Reshaping a minibinder against a PepSY domain protein

A histidine sits on one of this target's helices with a string of arginines just behind it, offering a ring that can both stack and hydrogen bond beside a run of positive charge. The target is the protein annotated as Propeptide PepSY and peptidase M4 from Methylophaga lonarensis, possibly just one domain of it, and the binder was an 88-residue miniprotein.

Target sequence: MAMPGTLALADIDHRAARELRLSGKILPLERIIEVVREVKTGIIIETELEFEKGRYIYEVEILDDDGLVWEIELDAATAEILKIELDD

Starting binder: MKKKELRRKLFKLLSRKEIKEIFDKLQRIAAKYIQPGVPASFLYSEDDSFIEKLKKDAEESNDEDFKAAVKEFEKLRKELLELIKKKQ

Predicted complex (target, then binder):
Amino acid sequence: MAMPGTLALADIDHRAARELRLSGKILPLERIIEVVREVKTGIIIETELEFEKGRYIYEVEILDDDGLVWEIELDAATAEILKIELDD
Amino acid sequence: MKKKELRRKLFKLLSRKEIKEIFDKLQRIAAKYIQPGVPASFLYSEDDSFIEKLKKDAEESNDEDFKAAVKEFEKLRKELLELIKKKQ
């Protein structure tokens, strides 16, 4: 079992994420959230930013009305949805 | 196992309208000023390590909007924690 322990922010902290946004390498999180809400109803309970194979990816966890959690991955530069899956 | 328990607790808390309203305000501040976001567990946990890091970053920042956002975020988080405690 991995020990995230603290449900801490992902690999990229808020200072680094702000710099990426201001330099145009990622979209504002508000824009990412708008796209997510178009495809999934619920309450966003976590967002994380990762760098993987040369691109930035937002991972968004949504708690739906039934109490299930969904994970959506988006390209952070374009808001393209890459994956939607139930996080059982 | 512990992850599912925390999610069930969060689901129950967010069914309370007053809690959901403050939670939504906190997430909007985070989305705009505290990218890549804040895990929901930090919003209802008494672990202050995340908020203390934000306050330190705000003290060192020249961004007045960020400084004000962190102050409001801390105020709302305290209100949320008090609401959670009162509904025992």

Every structure and binding change here came from a computer model judging predicted interfaces, and none was measured. Each round mutated the current lead, which was replaced only when a variant beat it. Mutated residues are always the binder's, and the residues they touch are the target's.

Round 1 changed Leu14 to Trp in the binder's first helix, where the leucine rested against the target's Ile43. The predicted verdict was detrimental. Trp still reached Ile43, but the binder's Lys20 lost its own contact there, suggesting that the large ring crowded a shared spot.

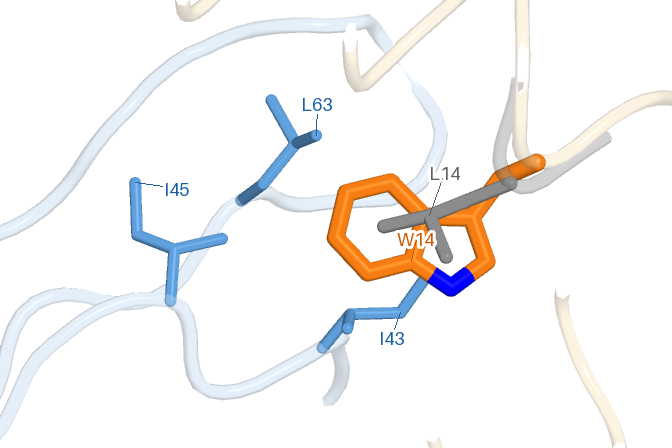
Leu14 to Trp near the target's Ile43, Ile45 and Leu63, with the old side chain gray, the new one orange and target residues blue. The close-ups each come from a single predicted structure, whose polar contacts are dashed; some don't hold up in repeat predictions, and the text doesn't count them.

Round 2 combined Phe11 to Met, Gln27 to Thr and Gln35 to Ser. Phe11 lay across the target's Leu63 and the Asp65 to Gly67 turn, Gln27 grazed Ile44 and Ile45, and Gln35, in a loop, hydrogen bonded to His14 and Arg21. With these adopted, the model expected a weaker hold. Met covered less of the turn, Thr made no lasting contact, and Ser was probably too short to maintain the loop's hydrogen bonding.

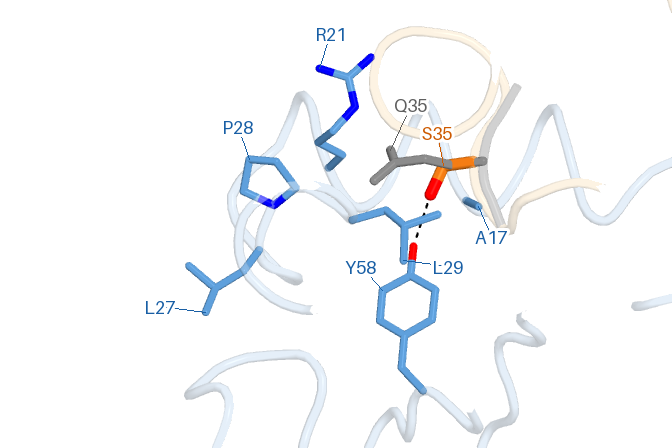
Gln35 to Ser near the target's Arg21, Leu29 and Tyr58.

Round 3 tried Gln27 to Met, Lys32 to Ala and Pro39 to Tyr. Gln27 skimmed the Ile44 strand, Lys32 leaned on Glu30, and Pro39 on Glu46. Under these mutations, predicted affinity went down. Tyr added a hydrogen bond to Glu48, but Ala nearly let go of Glu30, and the binder's fourth helix lost contacts with Asp13, His14 and Arg15. Those losses may have outweighed the new bond.

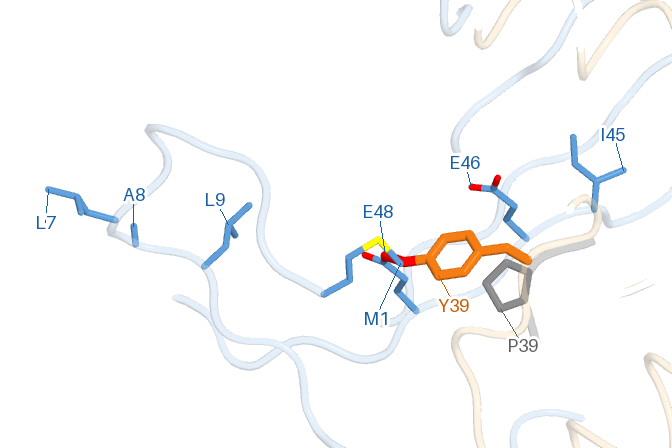
Pro39 to Tyr near the target's Glu46 and Glu48.

Round 4 paired Gln35 to Glu with Phe66 to Tyr. Gln35 bonded to His14 and Arg21, while Phe66, in the fifth helix, touched His14. With the binder carrying both, its computed affinity rose, and this became the current lead. Glu formed a salt bridge with Arg21, and Tyr hydrogen bonded to His14 while lying against Arg18. Both plausibly suited this polar, positive helix, though their effects could not be separated.

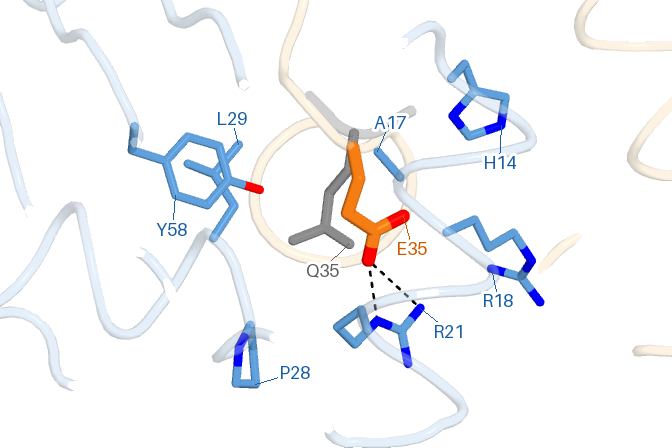
Gln35 to Glu near the target's His14, Arg18 and Arg21.

Round 5 brought Phe11 to Asn, Ala30 to Ile and Glu60 to Trp. Phe11 covered the Leu63 turn, Ala30 brushed Leu29, and Glu60 formed a salt bridge with Arg15. In this variant, the modelled interaction was strongly disfavoured. Asn kept only Leu63, Ile gained little, and Trp found no stable partner. The missing salt bridge and lost backbone hydrogen bonds at the binder's positions 35 and 36 may all have contributed.

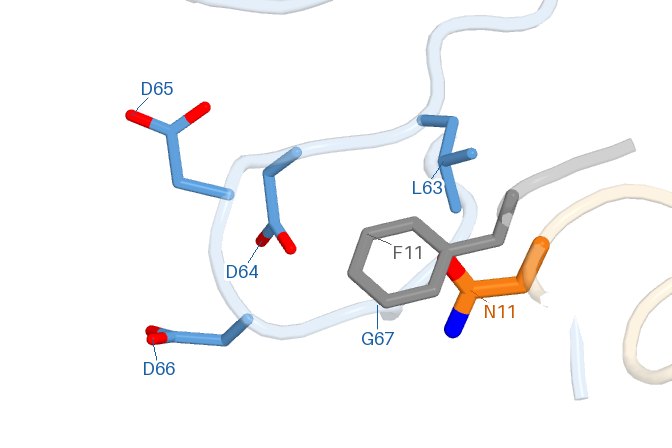
Phe11 to Asn near the target's Leu63, Asp65 and Gly67.

Round 6 changed Phe50 to Tyr, at a fourth-helix position without a lasting target contact. Introducing it left predicted affinity about unchanged, so it was not kept. Tyr only grazed His14, apparently too peripheral for its hydroxyl to matter.

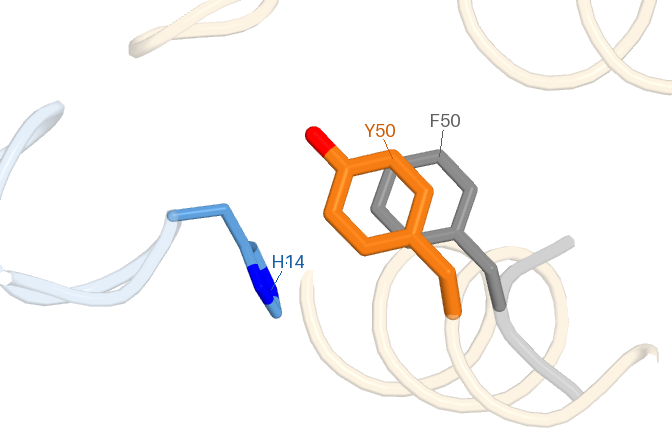
Phe50 to Tyr near the target's His14.

Round 7 made Ala31 to Gly, Glu35 to Gln and Pro36 to Ala. Ala31 met Glu30, Glu35 paired with Arg21, and Pro36 lay among Ala17, Glu48, Leu49 and Tyr58. The predicted verdict was beneficial, giving a new current lead. Gly kept a backbone bond to Glu30, and Ala moved against His14. The restored Gln nestled among Arg21, Ile26, Pro28 and Leu29, hydrogen bonding to Tyr58 and the backbone of Leu27 and Leu29. Since the starting design also had Gln35, the smaller, more flexible neighbours may have let it settle deeper.

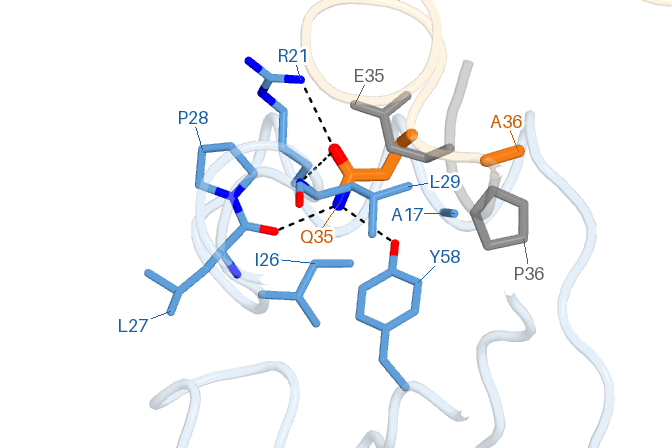
Glu35 to Gln and Pro36 to Ala near the target's Arg21, Leu27, Leu29 and Tyr58.

Round 8 tested Ile34 to Gln, Phe50 to Val and Asp63 to Tyr. Ile34 pressed on His14, Phe50 brushed it, and Asp63 formed a salt bridge with Arg18. With these in place, the target was expected to be held far more weakly. Gln and Tyr still reached their partners, but the salt bridge vanished, Val lost touch, and the binder shifted, giving up backbone bonds to Glu30 and Arg21. Simply touching the same residues seemed insufficient.

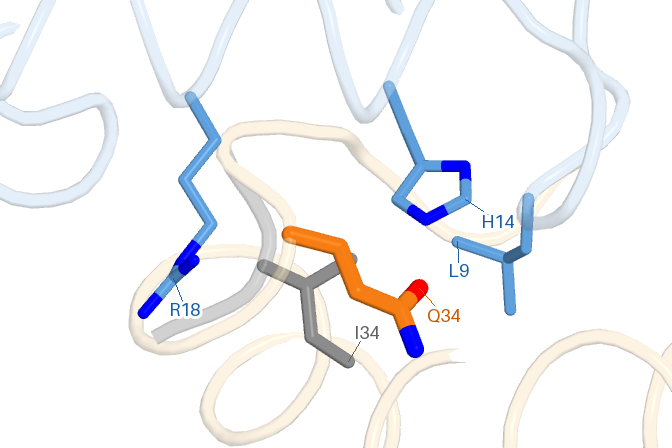
Ile34 to Gln near the target's His14 and Arg18.

Round 9 combined Arg7 to Met, Phe11 to Tyr and Tyr66 to Glu. Arg7 touched Val69 and paired with Asp87, Phe11 covered the Leu63 turn, and Tyr66 lay along Arg18. Under this set, computed affinity fell. Glu gained salt bridges to Arg15 and Arg18, but the binder moved, Met turned to Ile45, and Tyr11 kept only Leu63. The new charge pairs apparently could not offset the displaced first helix.

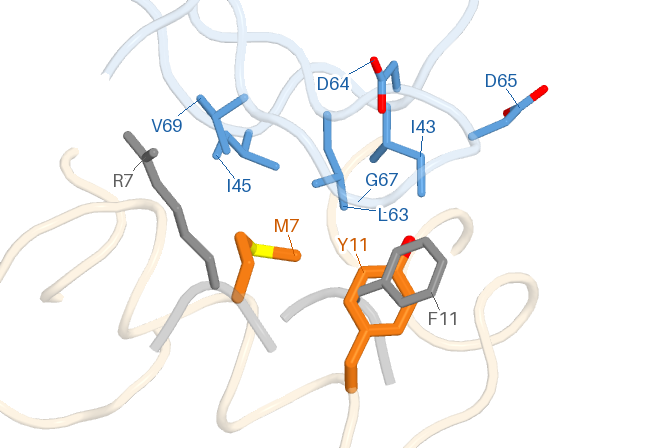
Phe11 to Tyr and Arg7 to Met near the target's Ile45, Leu63 and Val69.

Round 10 tried Arg7 to His and Lys20 to Asn. Arg7 engaged Val69 and Asp87, and Lys20 rested on Ile43. With the binder carrying both, predicted affinity held roughly steady, and the lead stayed. His retained Val69 but not Asp87, and Asn hardly reached Ile43, suggesting that the surrendered contacts were dispensable.

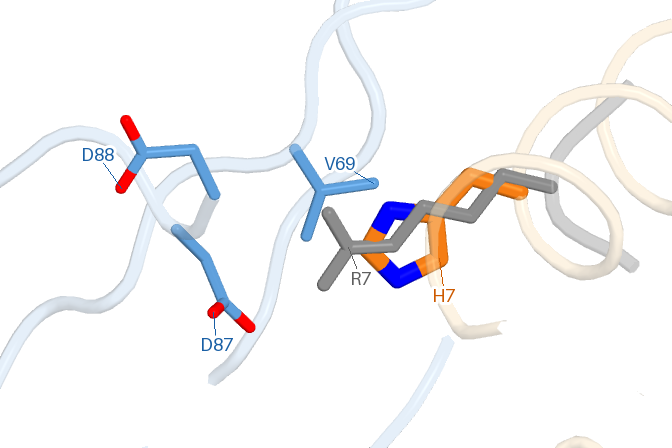
Arg7 to His near the target's Val69 and Asp87.

Round 11 paired Leu14 to Tyr with Gln27 to Ser. Leu14 sat against Ile43, and Gln27 now hydrogen bonded to the backbone of Ile44. For this variant, the modelled interaction was strongly disfavoured. Tyr kept Ile43, but Ser lost the strand, and the binder's Ile34 and Gln35 shed contacts. An oversized ring, as in round 1, and a shortened hydrogen bonding side chain were both plausible causes.

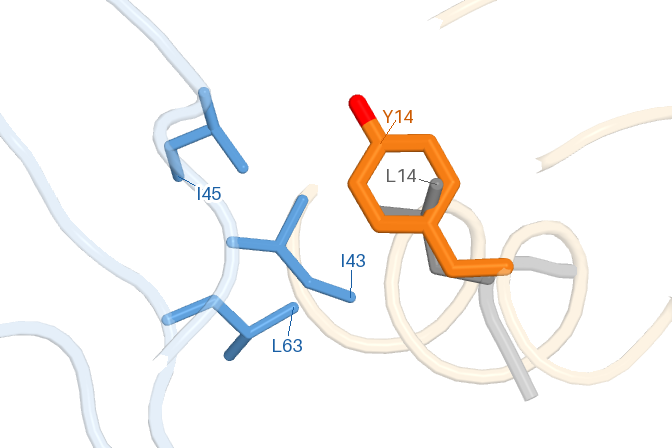
Leu14 to Tyr near the target's Ile43, Ile45 and Leu63.

Round 12 made Tyr33 to Lys and Leu54 to Phe. Tyr33 bonded through its backbone to Arg18, and Leu54 touched His14. Introducing the pair decreased predicted affinity. Both contacts survived, so they explained little, although the binder's Gln35 lost its backbone bond to Tyr58 and its Ala36 left His14.

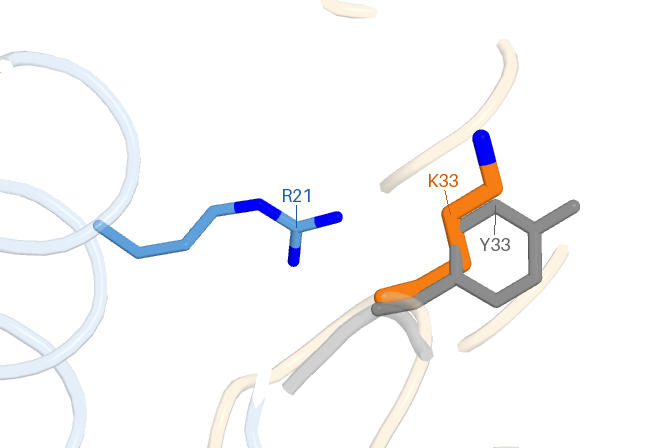
Tyr33 to Lys near the target's Arg21.

Round 13 changed Phe23 to Trp in the second helix, where the phenyl ring lay against Ile43. The computed verdict was beneficial, and this became the current lead. Trp hydrogen bonded to the backbone of Ile44. Its ring NH, which Phe lacks, probably satisfied an exposed carbonyl on that strand, and no other mutation shared the credit.

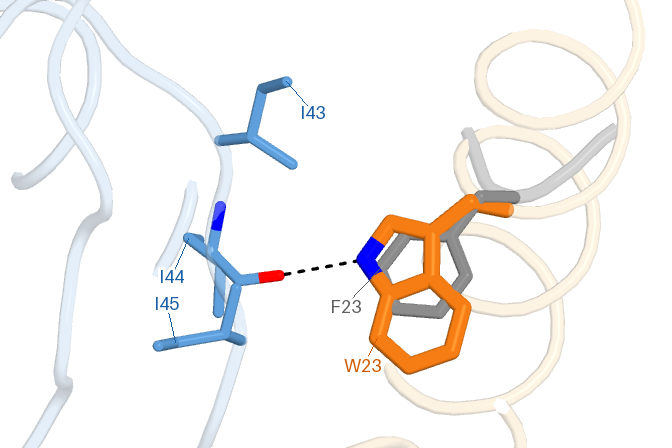
Phe23 to Trp near the target's Ile43, Ile44 and Ile45.

Round 14 tested Arg7 to Glu and Leu54 to Arg. Arg7 paired with Asp87 beside Val69, and Leu54 touched His14. With these adopted, the model expected a looser hold. Glu kept only Val69, Arg scarcely reached His14, and the binder's Ile34 and Asp57 lost contacts with that histidine. Since round 10 tolerated losing Arg7's salt bridge, likelier causes were the disturbed His14 packing or negative charge near Asp87.

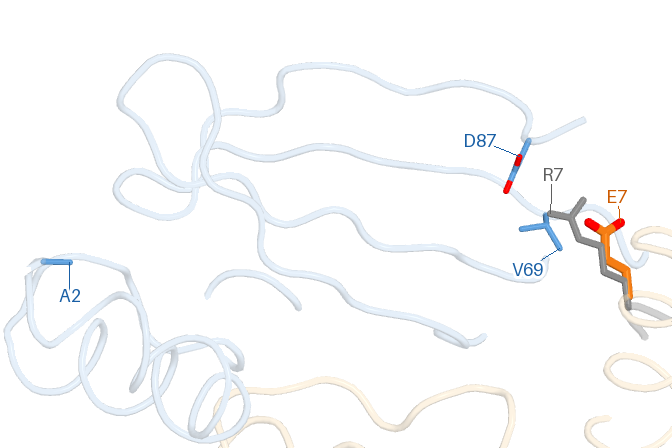
Arg7 to Glu near the target's Val69 and Asp87.

Round 15 brought Phe11 to Gln and Lys53 to Ser. Phe11 spanned the Leu63 turn, while Lys53 brushed His14. Under these mutations, predicted affinity stayed about level, and neither was kept. Gln touched only Leu63, and Ser gained a hydrogen bond to His14 as the binder's Asp57 lost one. Either Ser compensated, or Phe11's broad contact mattered less than it appeared to.

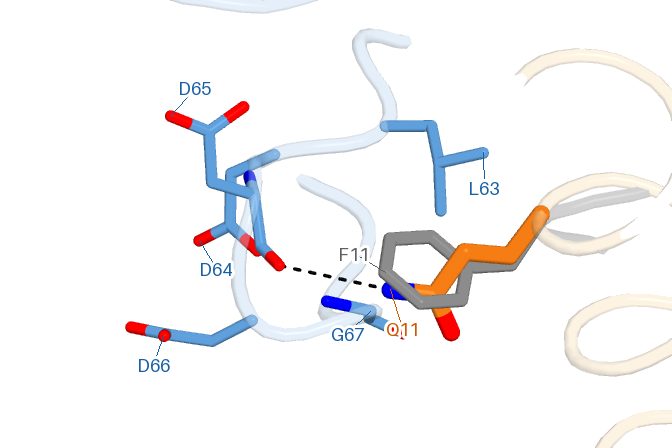
Phe11 to Gln near the target's Leu63, Asp65 and Gly67.

Round 16 changed Ile34, Gly37 and Leu54 each to Glu. Ile34 and Leu54 flanked His14, and Gly37 skimmed Leu29 and Thr47. With the binder carrying all three, its computed affinity fell sharply. Glu37 hydrogen bonded to His14, but the other two largely abandoned it, and the binder shifted away from Val69 and Asp87. Charged groups seemed poor substitutes for nonpolar packing around the histidine.

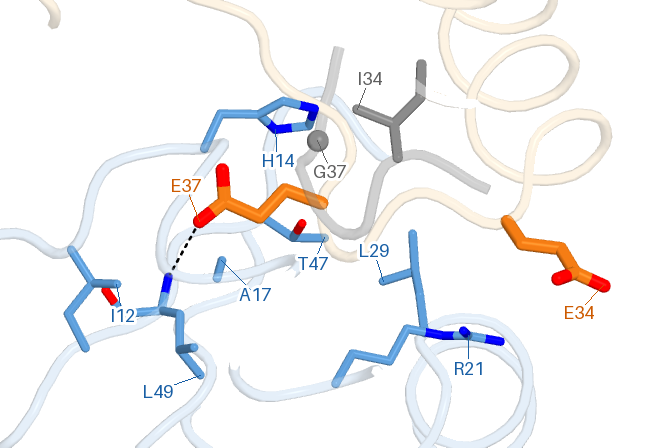
Gly37 to Glu and Ile34 to Glu near the target's His14, Ala17 and Leu49.

Round 17 paired Ala40 to Gly with Leu54 to Gln. Ala40, in the third helix, touched and hydrogen bonded to Glu46, and Leu54 met His14. In this variant, the predicted interaction was disfavoured. Gly added a backbone bond to Ile45, but Gln nearly lost His14, and the binder's Ile34 and Asp57 again lost contacts there. The echo of round 14 hinted that Leu54 helped organise this cluster.

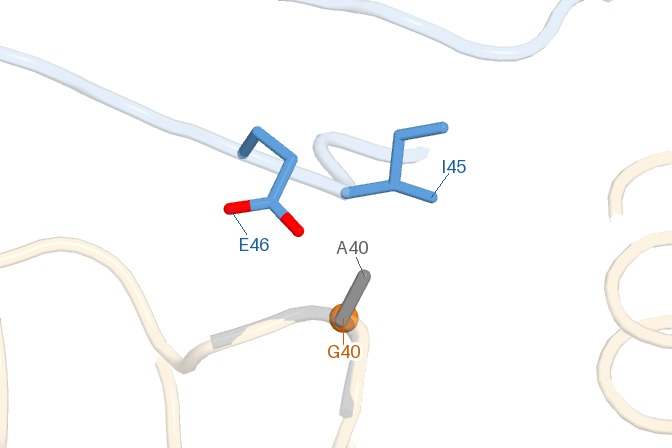
Ala40 to Gly near the target's Ile45 and Glu46.

Round 18 tried Ala30 to Arg and Tyr66 to Glu. Ala30 brushed Leu29, and Tyr66 lay along Arg18. Introducing them greatly decreased modelled affinity. Arg made only glancing contacts. Glu formed a salt bridge with Arg18, while the binder's Tyr33 lost its bond to that arginine and its Asp57 lost the salt bridge to Arg15. Bulk at position 30 or the loss of the tyrosine ring could have been responsible.

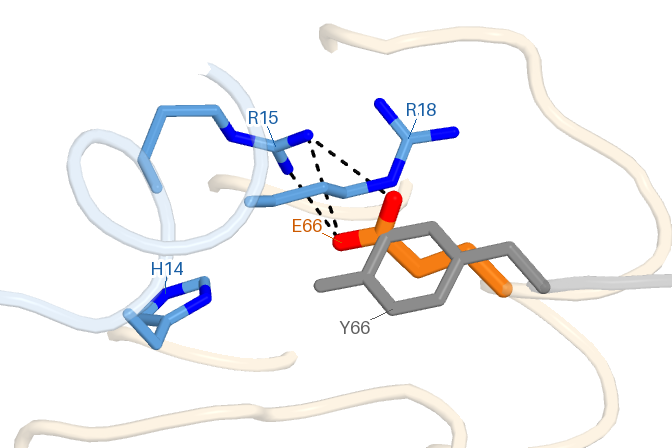
Tyr66 to Glu near the target's His14, Arg15 and Arg18.

Round 19 made Lys53 to Glu and Asp57 to Glu. Lys53 grazed His14, while Asp57 bonded to His14 and paired with Arg15. The predicted verdict was inconsequential, and the lead stayed. The longer Glu57 also reached Arg18, but Glu53 sat near the like-charged Asp13, so gain and cost may have cancelled.

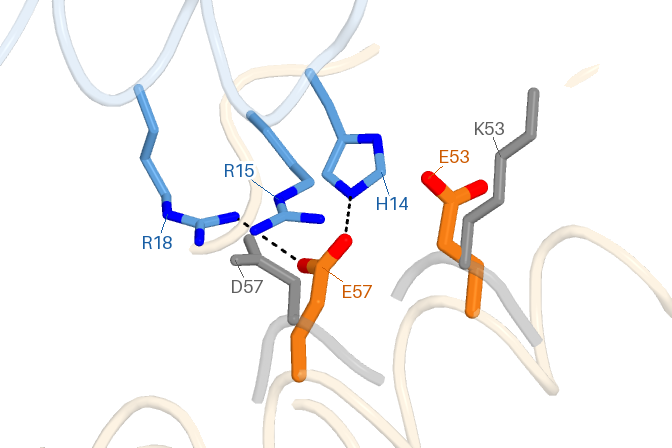
Asp57 to Glu and Lys53 to Glu near the target's His14, Arg15 and Arg18.

The best design overall came from round 13. It carried Phe23 to Trp, Ala31 to Gly, Pro36 to Ala and Phe66 to Tyr, with position 35 back at Gln. It was predicted to bind far better than the start, with a confidently modelled interface.

Final binder: MKKKELRRKLFKLLSRKEIKEIWDKLQRIAGKYIQAGVPASFLYSEDDSFIEKLKKDAEESNDEDYKAAVKEFEKLRKELLELIKKKQ

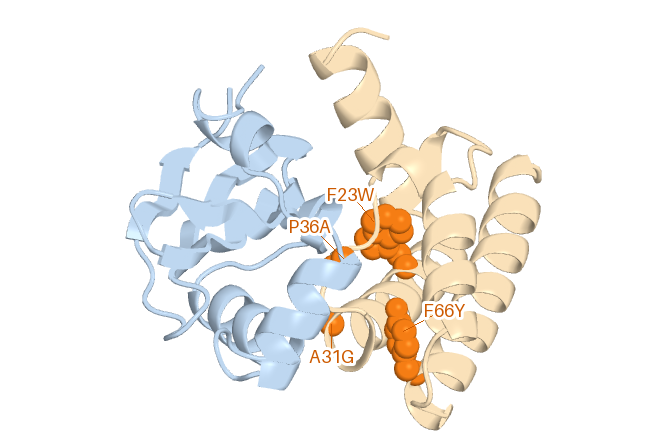
The final complex, with the target pale blue, the binder pale orange and side chains that differ from the start as orange spheres.

For this target, the predictions favoured a binder that surrounded His14 and hydrogen bonded to exposed backbone. The binder's Ile34 and Leu54 supplied nonpolar packing against the histidine, acidic residues at 57, 60 and 63 met the target's Arg15 and Arg18, and Tyr66 lay along Arg18. Gln35, with small residues at 31 and 36, reached between the target's Arg21, Leu29 and Tyr58. Along the target's strand, the binder's Trp23 and Gln27 bonded to Ile44, and Leu14 fitted against Ile43. Trp23 was the clearest single gain, while binder positions 7, 11, 20, 50 and 53 showed some tolerance.

The predictions disfavoured aromatic bulk at binder position 14 and, less certainly because the mutations came in groups, large residues at 30, polar ones at 34, replacements for Gln27 or Leu54, and Glu at 66. Extra salt bridges to the arginines did not reliably help, so the model favoured preserving the fit around His14 and the backbone hydrogen bonds over adding more charge.